Stepwise mutation of a minibinder against an AraC effector-binding domain-containing protein

The target was an AraC effector-binding domain-containing protein, represented by this sequence: MNVEIVDFPRTKVAVAEHHGPPEKEYETSLKLIAWRRANGVPVEGHQTYGIHYTDPLSTAPADHRVDFCVSYERGIEANPQNVVSKVIPANRCAVARHLGSRAHNSAAVYLFRDWLPTSGFTTADFPVFFHYVNVGPGVREEDMITDVYLPIRESQ

Starting binder: DDDDEERRERLRRFIGYILSHFILDFAYWLDDDNSEEERRRVRAQFRRRLRRAIKRYARDDSDDEEILRLVDEDDEEVEEIIEELLDLIERV

Computed backbone of the complex, before any changes:
Amino acid sequence: MNVEIVDFPRTKVAVAEHHGPPEKEYETSLKLIAWRRANGVPVEGHQTYGIHYTDPLSTAPADHRVDFCVSYERGIEANPQNVVSKVIPANRCAVARHLGSRAHNSAAVYLFRDWLPTSGFTTADFPVFFHYVNVGPGVREEDMITDVYLPIRESQ
Amino acid sequence: DDDDEERRERLRRFIGYILSHFILDFAYWLDDDNSEEERRRVRAQFRRRLRRAIKRYARDDSDDEEILRLVDEDDEEVEEIIEELLDLIERV
């Protein structure tokens, strides 16, 4: 798997916050989707992210946290979906690209287990996050691209 | 009976877990600019992709023999849960 080092820019996002079982993440994602429709935030011109605060393999379901995000530069007023404004901070990131089904993405495990230990870097103070590069009508499963961003800093 | 209810709840959790991996790809299904014909076509496409993912994940990752059997046999209960979730998505 190829790993690239990039500088990810400070990015303002609209967020639906998930706290609870992984099997219920779709419910939280639907809140973000409903908010996007209500506020005219289409797929075109906006980037879609997922911020993974917890490792589901080692975290009790009740403590699992994921933020479902769309890039959005405007302020966000109180709304029925409880979507809020957050910032993905600027960071140097190691990036691994997953091609294909979103259900079988192992790039995060690769970055942590296979790449990071010999890289000369340590993790930065922000969670791993996914960039869903292409979403929308007509994207075939085999053409789906998910980039996994691991915020890093040089070992001291 | 109680065994049937427990089985359905386990199946719903499994399908919900799979759906959670794919839900963001279907943001375009919720586009209000789609005609009724386009919405039906996209719903059918999503159903096919979800069903394929359910079968693949059950075969590769599930250690629940009853769920694997139900999924491999295209059991009507699996289809019922899929349709309930698609209806939920469409109401958004």

All structures and binding outcomes below are computed predictions, with no experimental measurements behind them.

Step 1 examined R13Q and A27R in the starting binder, which served as the first template (the best design so far). The prediction was reduced binding, and neither mutation was kept. Q13 lay against target E23 as the arginine had. Loop residue A27 had made no stable contact, whereas R27 hydrogen-bonded to target T48 but came close to target R36. Binder I23 also lost contact with target Y26. Repulsion between the two arginines may have outweighed the new bond.

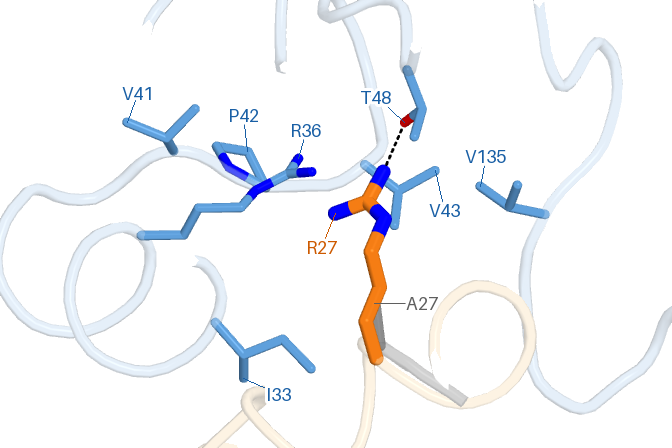
A27R near target I33, R36 and T48, with the old side chain gray, the new one orange and target residues blue. Dashes in these pictures mark polar contacts in a single prediction; the discussion ignores those that don't recur across predictions.

In step 2, evaluation of R12H with Y17L suggested better predicted binding, and this variant became the template. In the first helix, H12 grazed target Y26 where R12 had made no lasting contact, and L17 covered target P22 and E23 as the tyrosine had. Elsewhere, binder Y57 gained a hydrogen bond to target S101. The binder may have settled into a better position, although neither mutation could be credited alone.

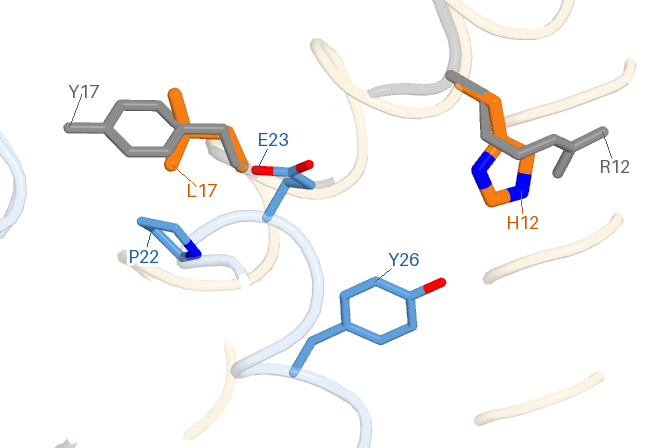
Y17L and R12H beside target P22, E23 and Y26.

The H21F and F46Y mutations of step 3 seemed to do little to predicted binding, so the template stood. F21 rested on target A103 just as the histidine had. In the second helix, Y46 reached target P137, where F46 had lacked a steady partner. Aromatic rings often stack well on proline, but this contact brought no evident benefit.

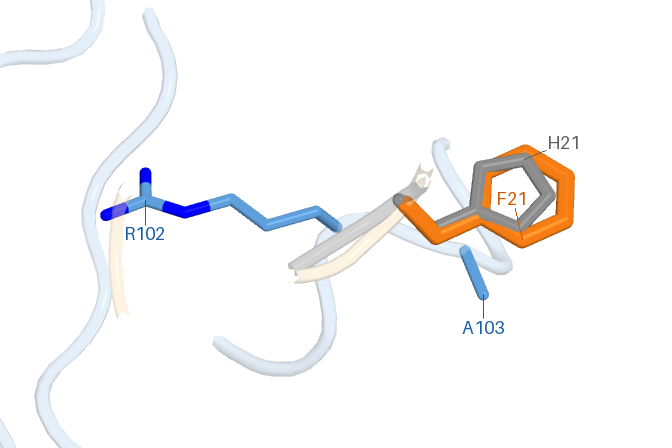
H21F with target R102 and A103.

The binder with H21F and L24F, in step 4, was expected to bind about as avidly as the template and was not adopted. L24 had touched target Y132, and the larger F24 also reached target S29, L32, T48 and F68. F21 added target R102 to its contact with A103, and binder F22 picked up target R102 and M144. The contacts did not explain why broader packing gave no gain.

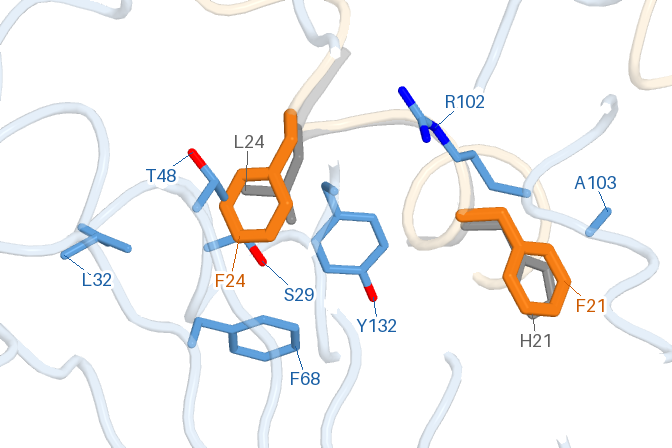
L24F and H21F among target T48, F68, R102, A103 and Y132.

In step 5, D25E, F46Y and R49K were predicted to make binding more potent, and all three were carried forward. E25 preserved the aspartate's salt bridge to target R102 and its contact with target M144, while also reaching target G136. Y46 met target P137. K49 only brushed that proline, giving up the arginine's hydrogen bond to the backbone of target V139. Nearby, binder F22 gained contact with target M144, and binder L24 gained contact with target V135 and a backbone-to-backbone hydrogen bond with G136. A closer fit along this target loop plausibly helped, but the individual contributions were not separated.

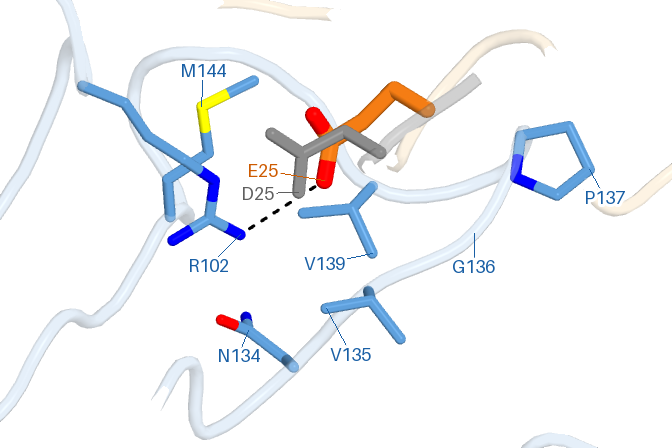
D25E with target R102, G136 and M144.

Against the new template, the Y57V, L85E and I89Y variant of step 6 was predicted to be a far weaker binder and was discarded. Y57 had hydrogen-bonded to target S101 and E141 while lying against target A103 and H104. Valine, with neither ring nor hydroxyl, only skimmed the latter pair. In the fourth helix, E85 stayed on target Y26 and added a hydrogen bond to it, and Y89 stayed on target L30. Binder K49 gained a bond to the backbone of target P137, while binder V92 lost target I33. Removing Y57 was a likely cause, though the other mutations may have contributed.

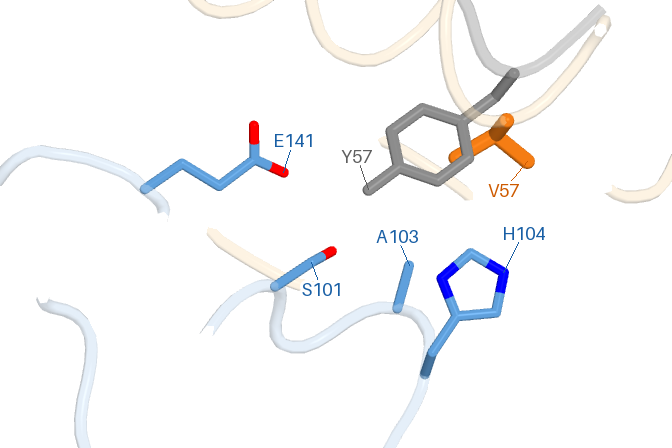
Y57V with target S101, A103, H104 and E141.

Step 7 examined H21F with D61H. The prediction was reduced binding, and the template was retained. F21 again kept the contact with target A103, and binder Y28 gained one with target P137, but H61 lost the aspartate's hydrogen bond to target H104. Because H21F had appeared in two neutral variants, suspicion fell on D61H, which removed a polar partner of H104 without supplying another.

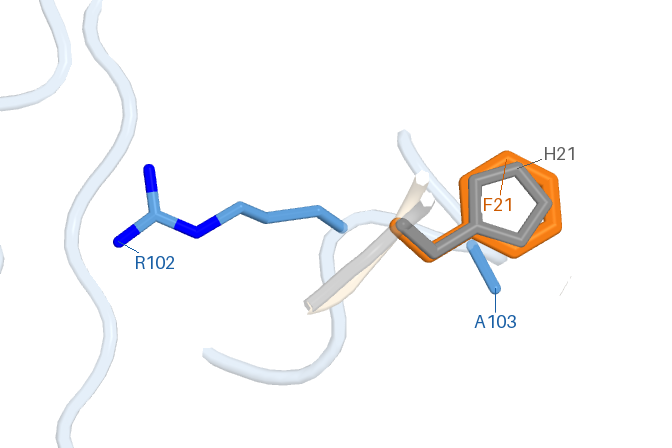
H21F beside target R102 and A103.

In step 8, evaluation of L24N, E25D and D61S suggested essentially unchanged predicted binding, and none was kept. N24 only grazed target S29, T48 and V135, lacking the leucine's packing and its backbone bond to target G136. D25 maintained the salt bridge to target R102. S61 let go of target H104, but binder D60 formed a hydrogen bond to it, possibly compensating. Binder F22 traded target E141 for R102, and binder Y28 lost a hydrogen bond to target R36. The tolerance of asparagine at position 24 was not explained by these contacts.

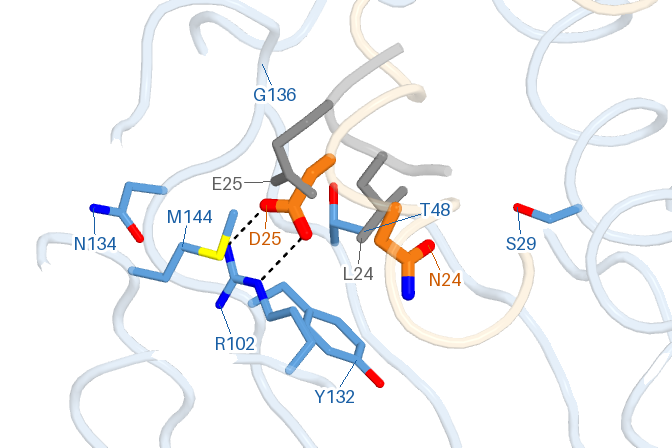
E25D and L24N among target S29, T48, R102 and M144.

The Y57H and V92L mutations of step 9 seemed to hurt predicted binding and were dropped. H57 kept the hydrogen bonds to target S101 and E141 but no longer lay against target A103 and H104. At the binder's C terminus, L92 retained contact with target L30 and a backbone hydrogen bond to target R37, yet lost the valine's contacts with target I33 and A34. Since those hydrogen bonds survived, poorer packing at one or both sites was the likelier explanation.

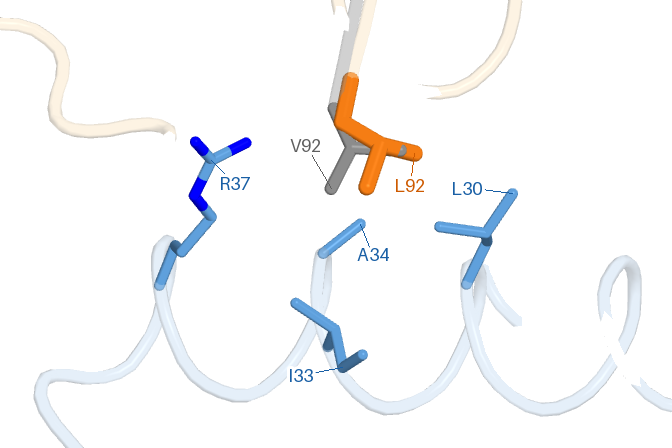
V92L against target L30, I33, A34 and R37.

In step 10, E25R, Y57F and V92F were predicted to make binding far less potent, and the template stayed. R25 bonded to the backbone of target V139 and touched target E141, but reversing the charge abolished the salt bridge to target R102. F57 still covered target A103 and H104 but had no hydroxyl for target S101 and E141. F92 exchanged target I33 for K31, and binder K49 gained a bond to the backbone of target P137. The lost polar interactions probably mattered, although their effects could not be separated from the added bulk at position 92.

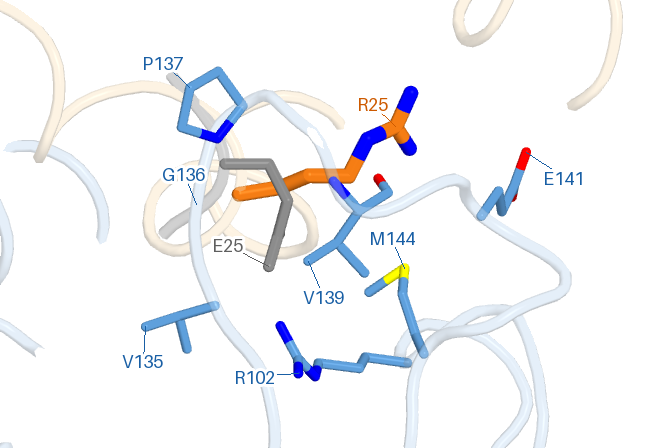
E25R with target R102, V139, E141 and M144.

Compared with the template, the L24P and E25M variant of step 11 was modelled as a much weaker binder and was rejected. P24 kept target Y132 but lost target T48 and V135. Proline has no amide hydrogen, and the backbone bond to target G136 passed from position 24 to M25. The methionine still touched target M144 but could not form the salt bridge to R102. Binder L30 lost its backbone bond to target R37, and new contacts from binder I23 and K49 did not compensate. Strain at the end of the first helix, loss of the charge, or both may have been responsible.

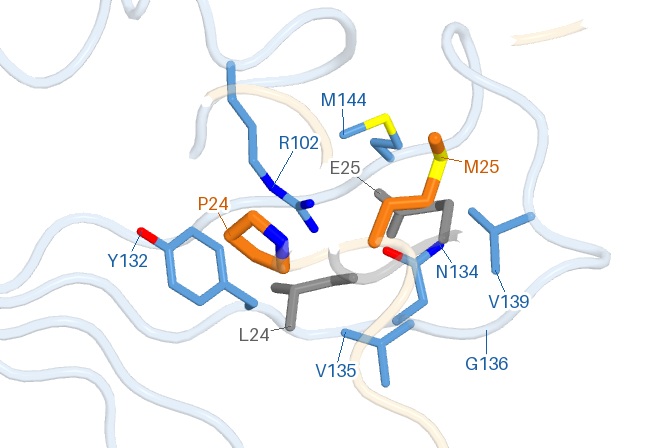
E25M and L24P near target R102, Y132, G136 and M144.

Step 12 examined R13Y, F22M and R56Q. The prediction was greatly reduced binding, and none was retained. Y13 lay against target E23 like the arginine before it. F22 had nestled against target E141 and M144, and R56 had formed a salt bridge with that same glutamate, but neither M22 nor Q56 held a stable contact. Withdrawing both an aromatic ring and a complementary charge from around target E141 plausibly accounted for the decline.

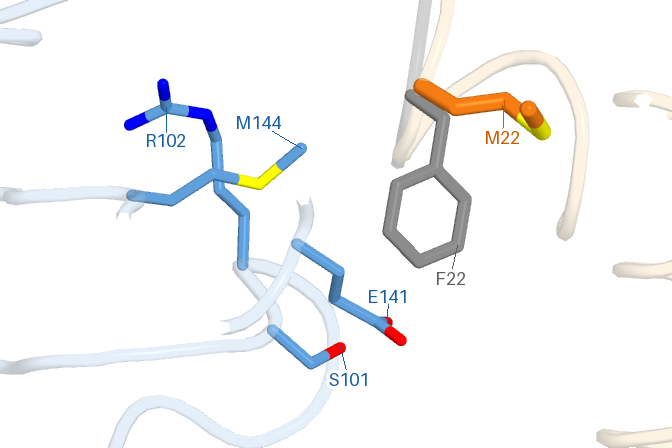
F22M with target S101, R102, E141 and M144.

In step 13, evaluation of L24F with A27G suggested about the same predicted binding, leaving the template in place. F24 preserved the leucine's contacts with target T48, Y132, V135 and G136 and added target F68. A27 had by then come to rest on target I33, whereas G27 only skimmed target L30 and I33. A gain from the ring may have offset the loss of the methyl group, or both mutations may have mattered little.

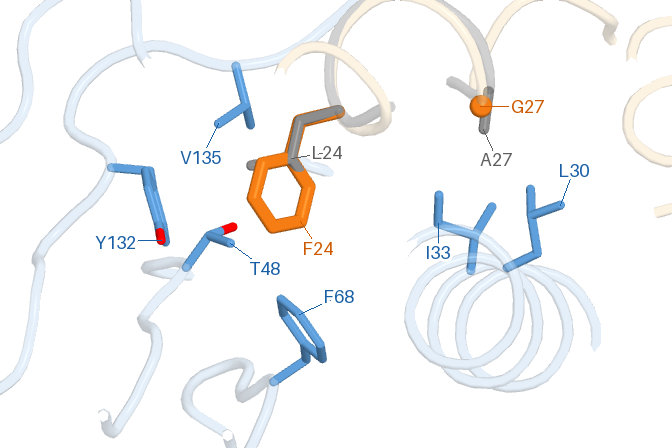
L24F and A27G among target I33, T48, F68 and Y132.

The L24F and A53L mutations of step 14 seemed to help predicted binding, and the pair entered the template. F24 had the same partners as the leucine, lying against target T48, Y132 and V135 with a backbone bond to G136. L53 lightly touched target E141, where alanine had made no steady contact, and binder K49 gained a hydrogen bond to the backbone of target P137. The earlier neutral variants containing L24F hinted at a role for A53L or the combination, but these modest contact changes did not establish a mechanism.

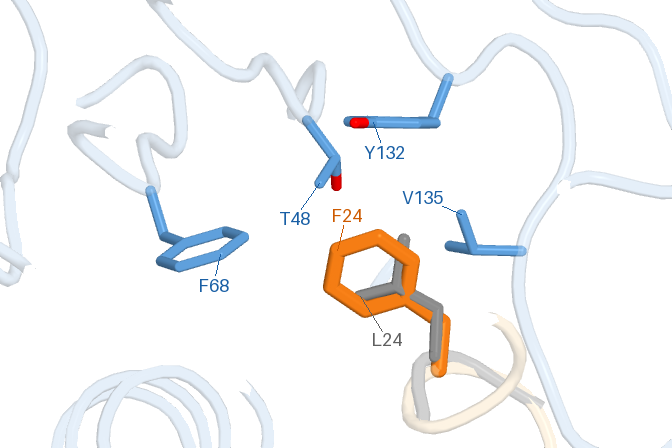
L24F with target T48, F68, Y132 and V135.

The binder with Y28T and L88K, in step 15, was expected to bind about as avidly as the updated template and was set aside. Y28 had lain across target I33, R36 and V43, and the smaller threonine made only glancing contacts. L88 had scarcely reached target Y26 and L30, whereas K88 hydrogen-bonded to target Y26 and formed a salt bridge with target E27. The new polar interactions may have balanced the lost packing.

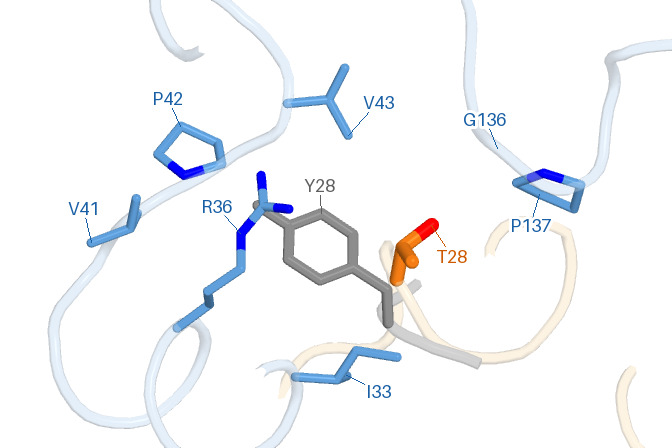
Y28T near target I33, R36, V43 and G136.

In step 16, F24W and D61T were predicted to leave binding about equally potent, and neither was adopted. W24 kept the phenylalanine's contacts and extended to target S29, L32, I33 and F68, while binder Y28 lost target I33. T61 gave up the hydrogen bond to target H104, but binder D60 moved against that histidine and binder Y57 against target E141. The site around position 24 thus appeared to accept a larger ring, with no net benefit in this pairing.

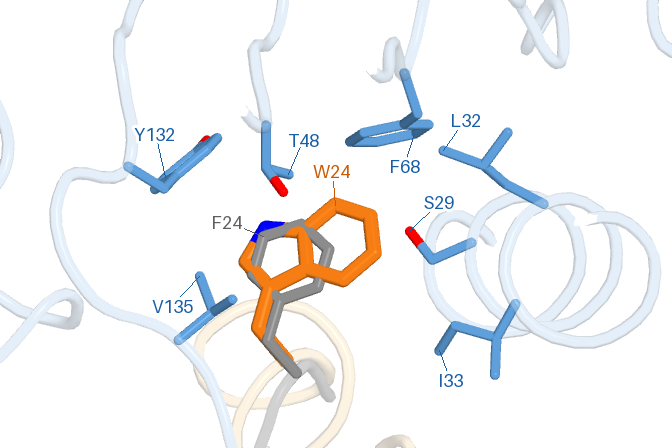
F24W among target S29, L32, I33, F68 and Y132.

Relative to the template, the D32S and I89S variant of step 17 was computed to be the weaker binder and was discarded. Loop residue D32 had formed a salt bridge with target R37, which serine only brushed. S89 still touched target L30 but offered less nonpolar surface than isoleucine. Binder Y28 lost target R36, and binder V92 lost target I33. Either mutation could have loosened the hold on this target helix.

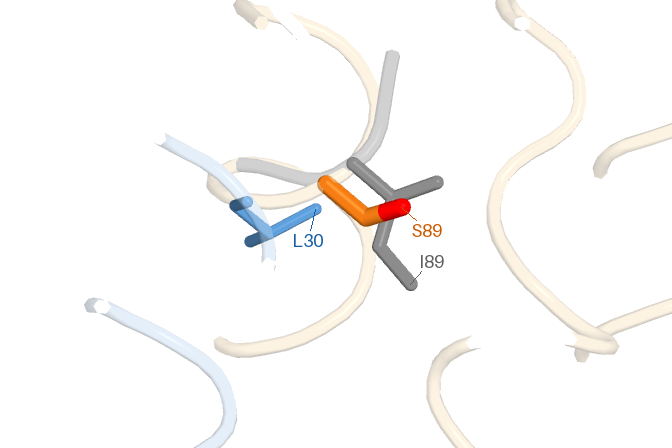
I89S beside target L30.

Step 18 examined F24I, K49R and L85D. The prediction was reduced binding, so the template was unchanged. I24 kept target Y132 and V135 but lost T48 and the backbone bond to G136. R49 bonded to the backbone of target V139 as well as P137, and binder Y57 gained packing against target E141. D85 hardly reached target Y26, on which the leucine had rested. Since similar losses at position 24 had been tolerated in step 8, the short, charged aspartate beside an aromatic ring was a plausible, though unisolated, cause.

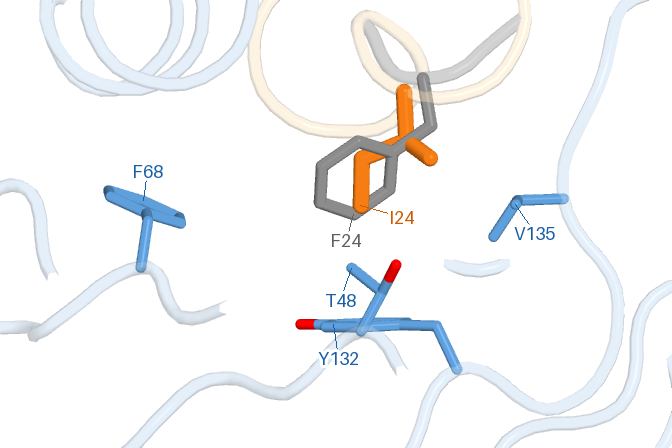
F24I with target T48, F68, Y132 and V135.

The best design overall was that of step 14, which carried R12H, Y17L, L24F, D25E, F46Y, R49K and A53L. It was predicted to bind far better than the starting binder, and its interface was modelled with confidence.

Final binder: DDDDEERRERLHRFIGLILSHFIFEFAYWLDDDNSEEERRRVRAQYRRKLRRLIKRYARDDSDDEEILRLVDEDDEEVEEIIEELLDLIERV

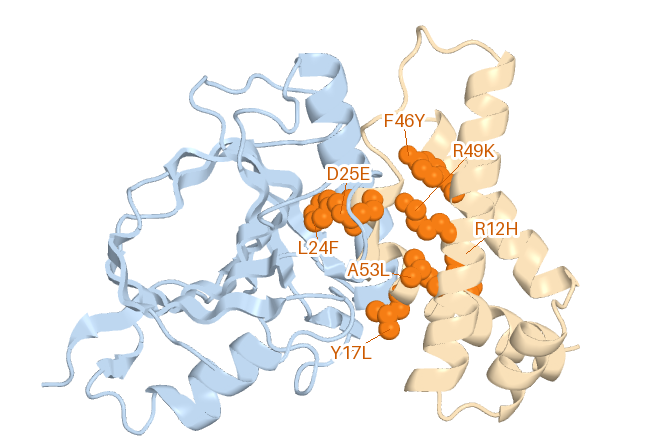
The whole final complex, with the target pale blue, the binder pale orange and side chains that differ from the start shown as orange spheres.

Taken together, the predictions favored a binder whose first helix lay along target residues 22 to 30, with binder L17, L19 and I23 supplying nonpolar packing and binder S20 bonding to the target backbone. Binder L85, I89 and V92 extended this nonpolar face over target Y26, L30, I33 and A34. Complementary charges were favored around it: an acid at binder position 25 for target R102, another at 32 for target R37, and arginine at 56 for target E141. So were phenylalanine at binder position 22, against target E141 and M144, and tyrosine at 57, the only residue tried there that supplied both packing and hydrogen bonds. Binder position 24 was permissive, with phenylalanine in the best design but leucine, tryptophan and even asparagine accepted. Binder D61 appeared replaceable when D60 engaged target H104 instead.

The predictions disfavored binders with proline at 24, no acid at 25, arginine at 27 near target R36, replacements of F22, R56 or Y57, or larger residues at 92. Variants with an acid at 85, or with serine at both 32 and 89, also fared worse. Because every step combined mutations, these preferences remained inferences. In general, the predictions favored preserving matched charges and well-fitted packing over simply adding contacts.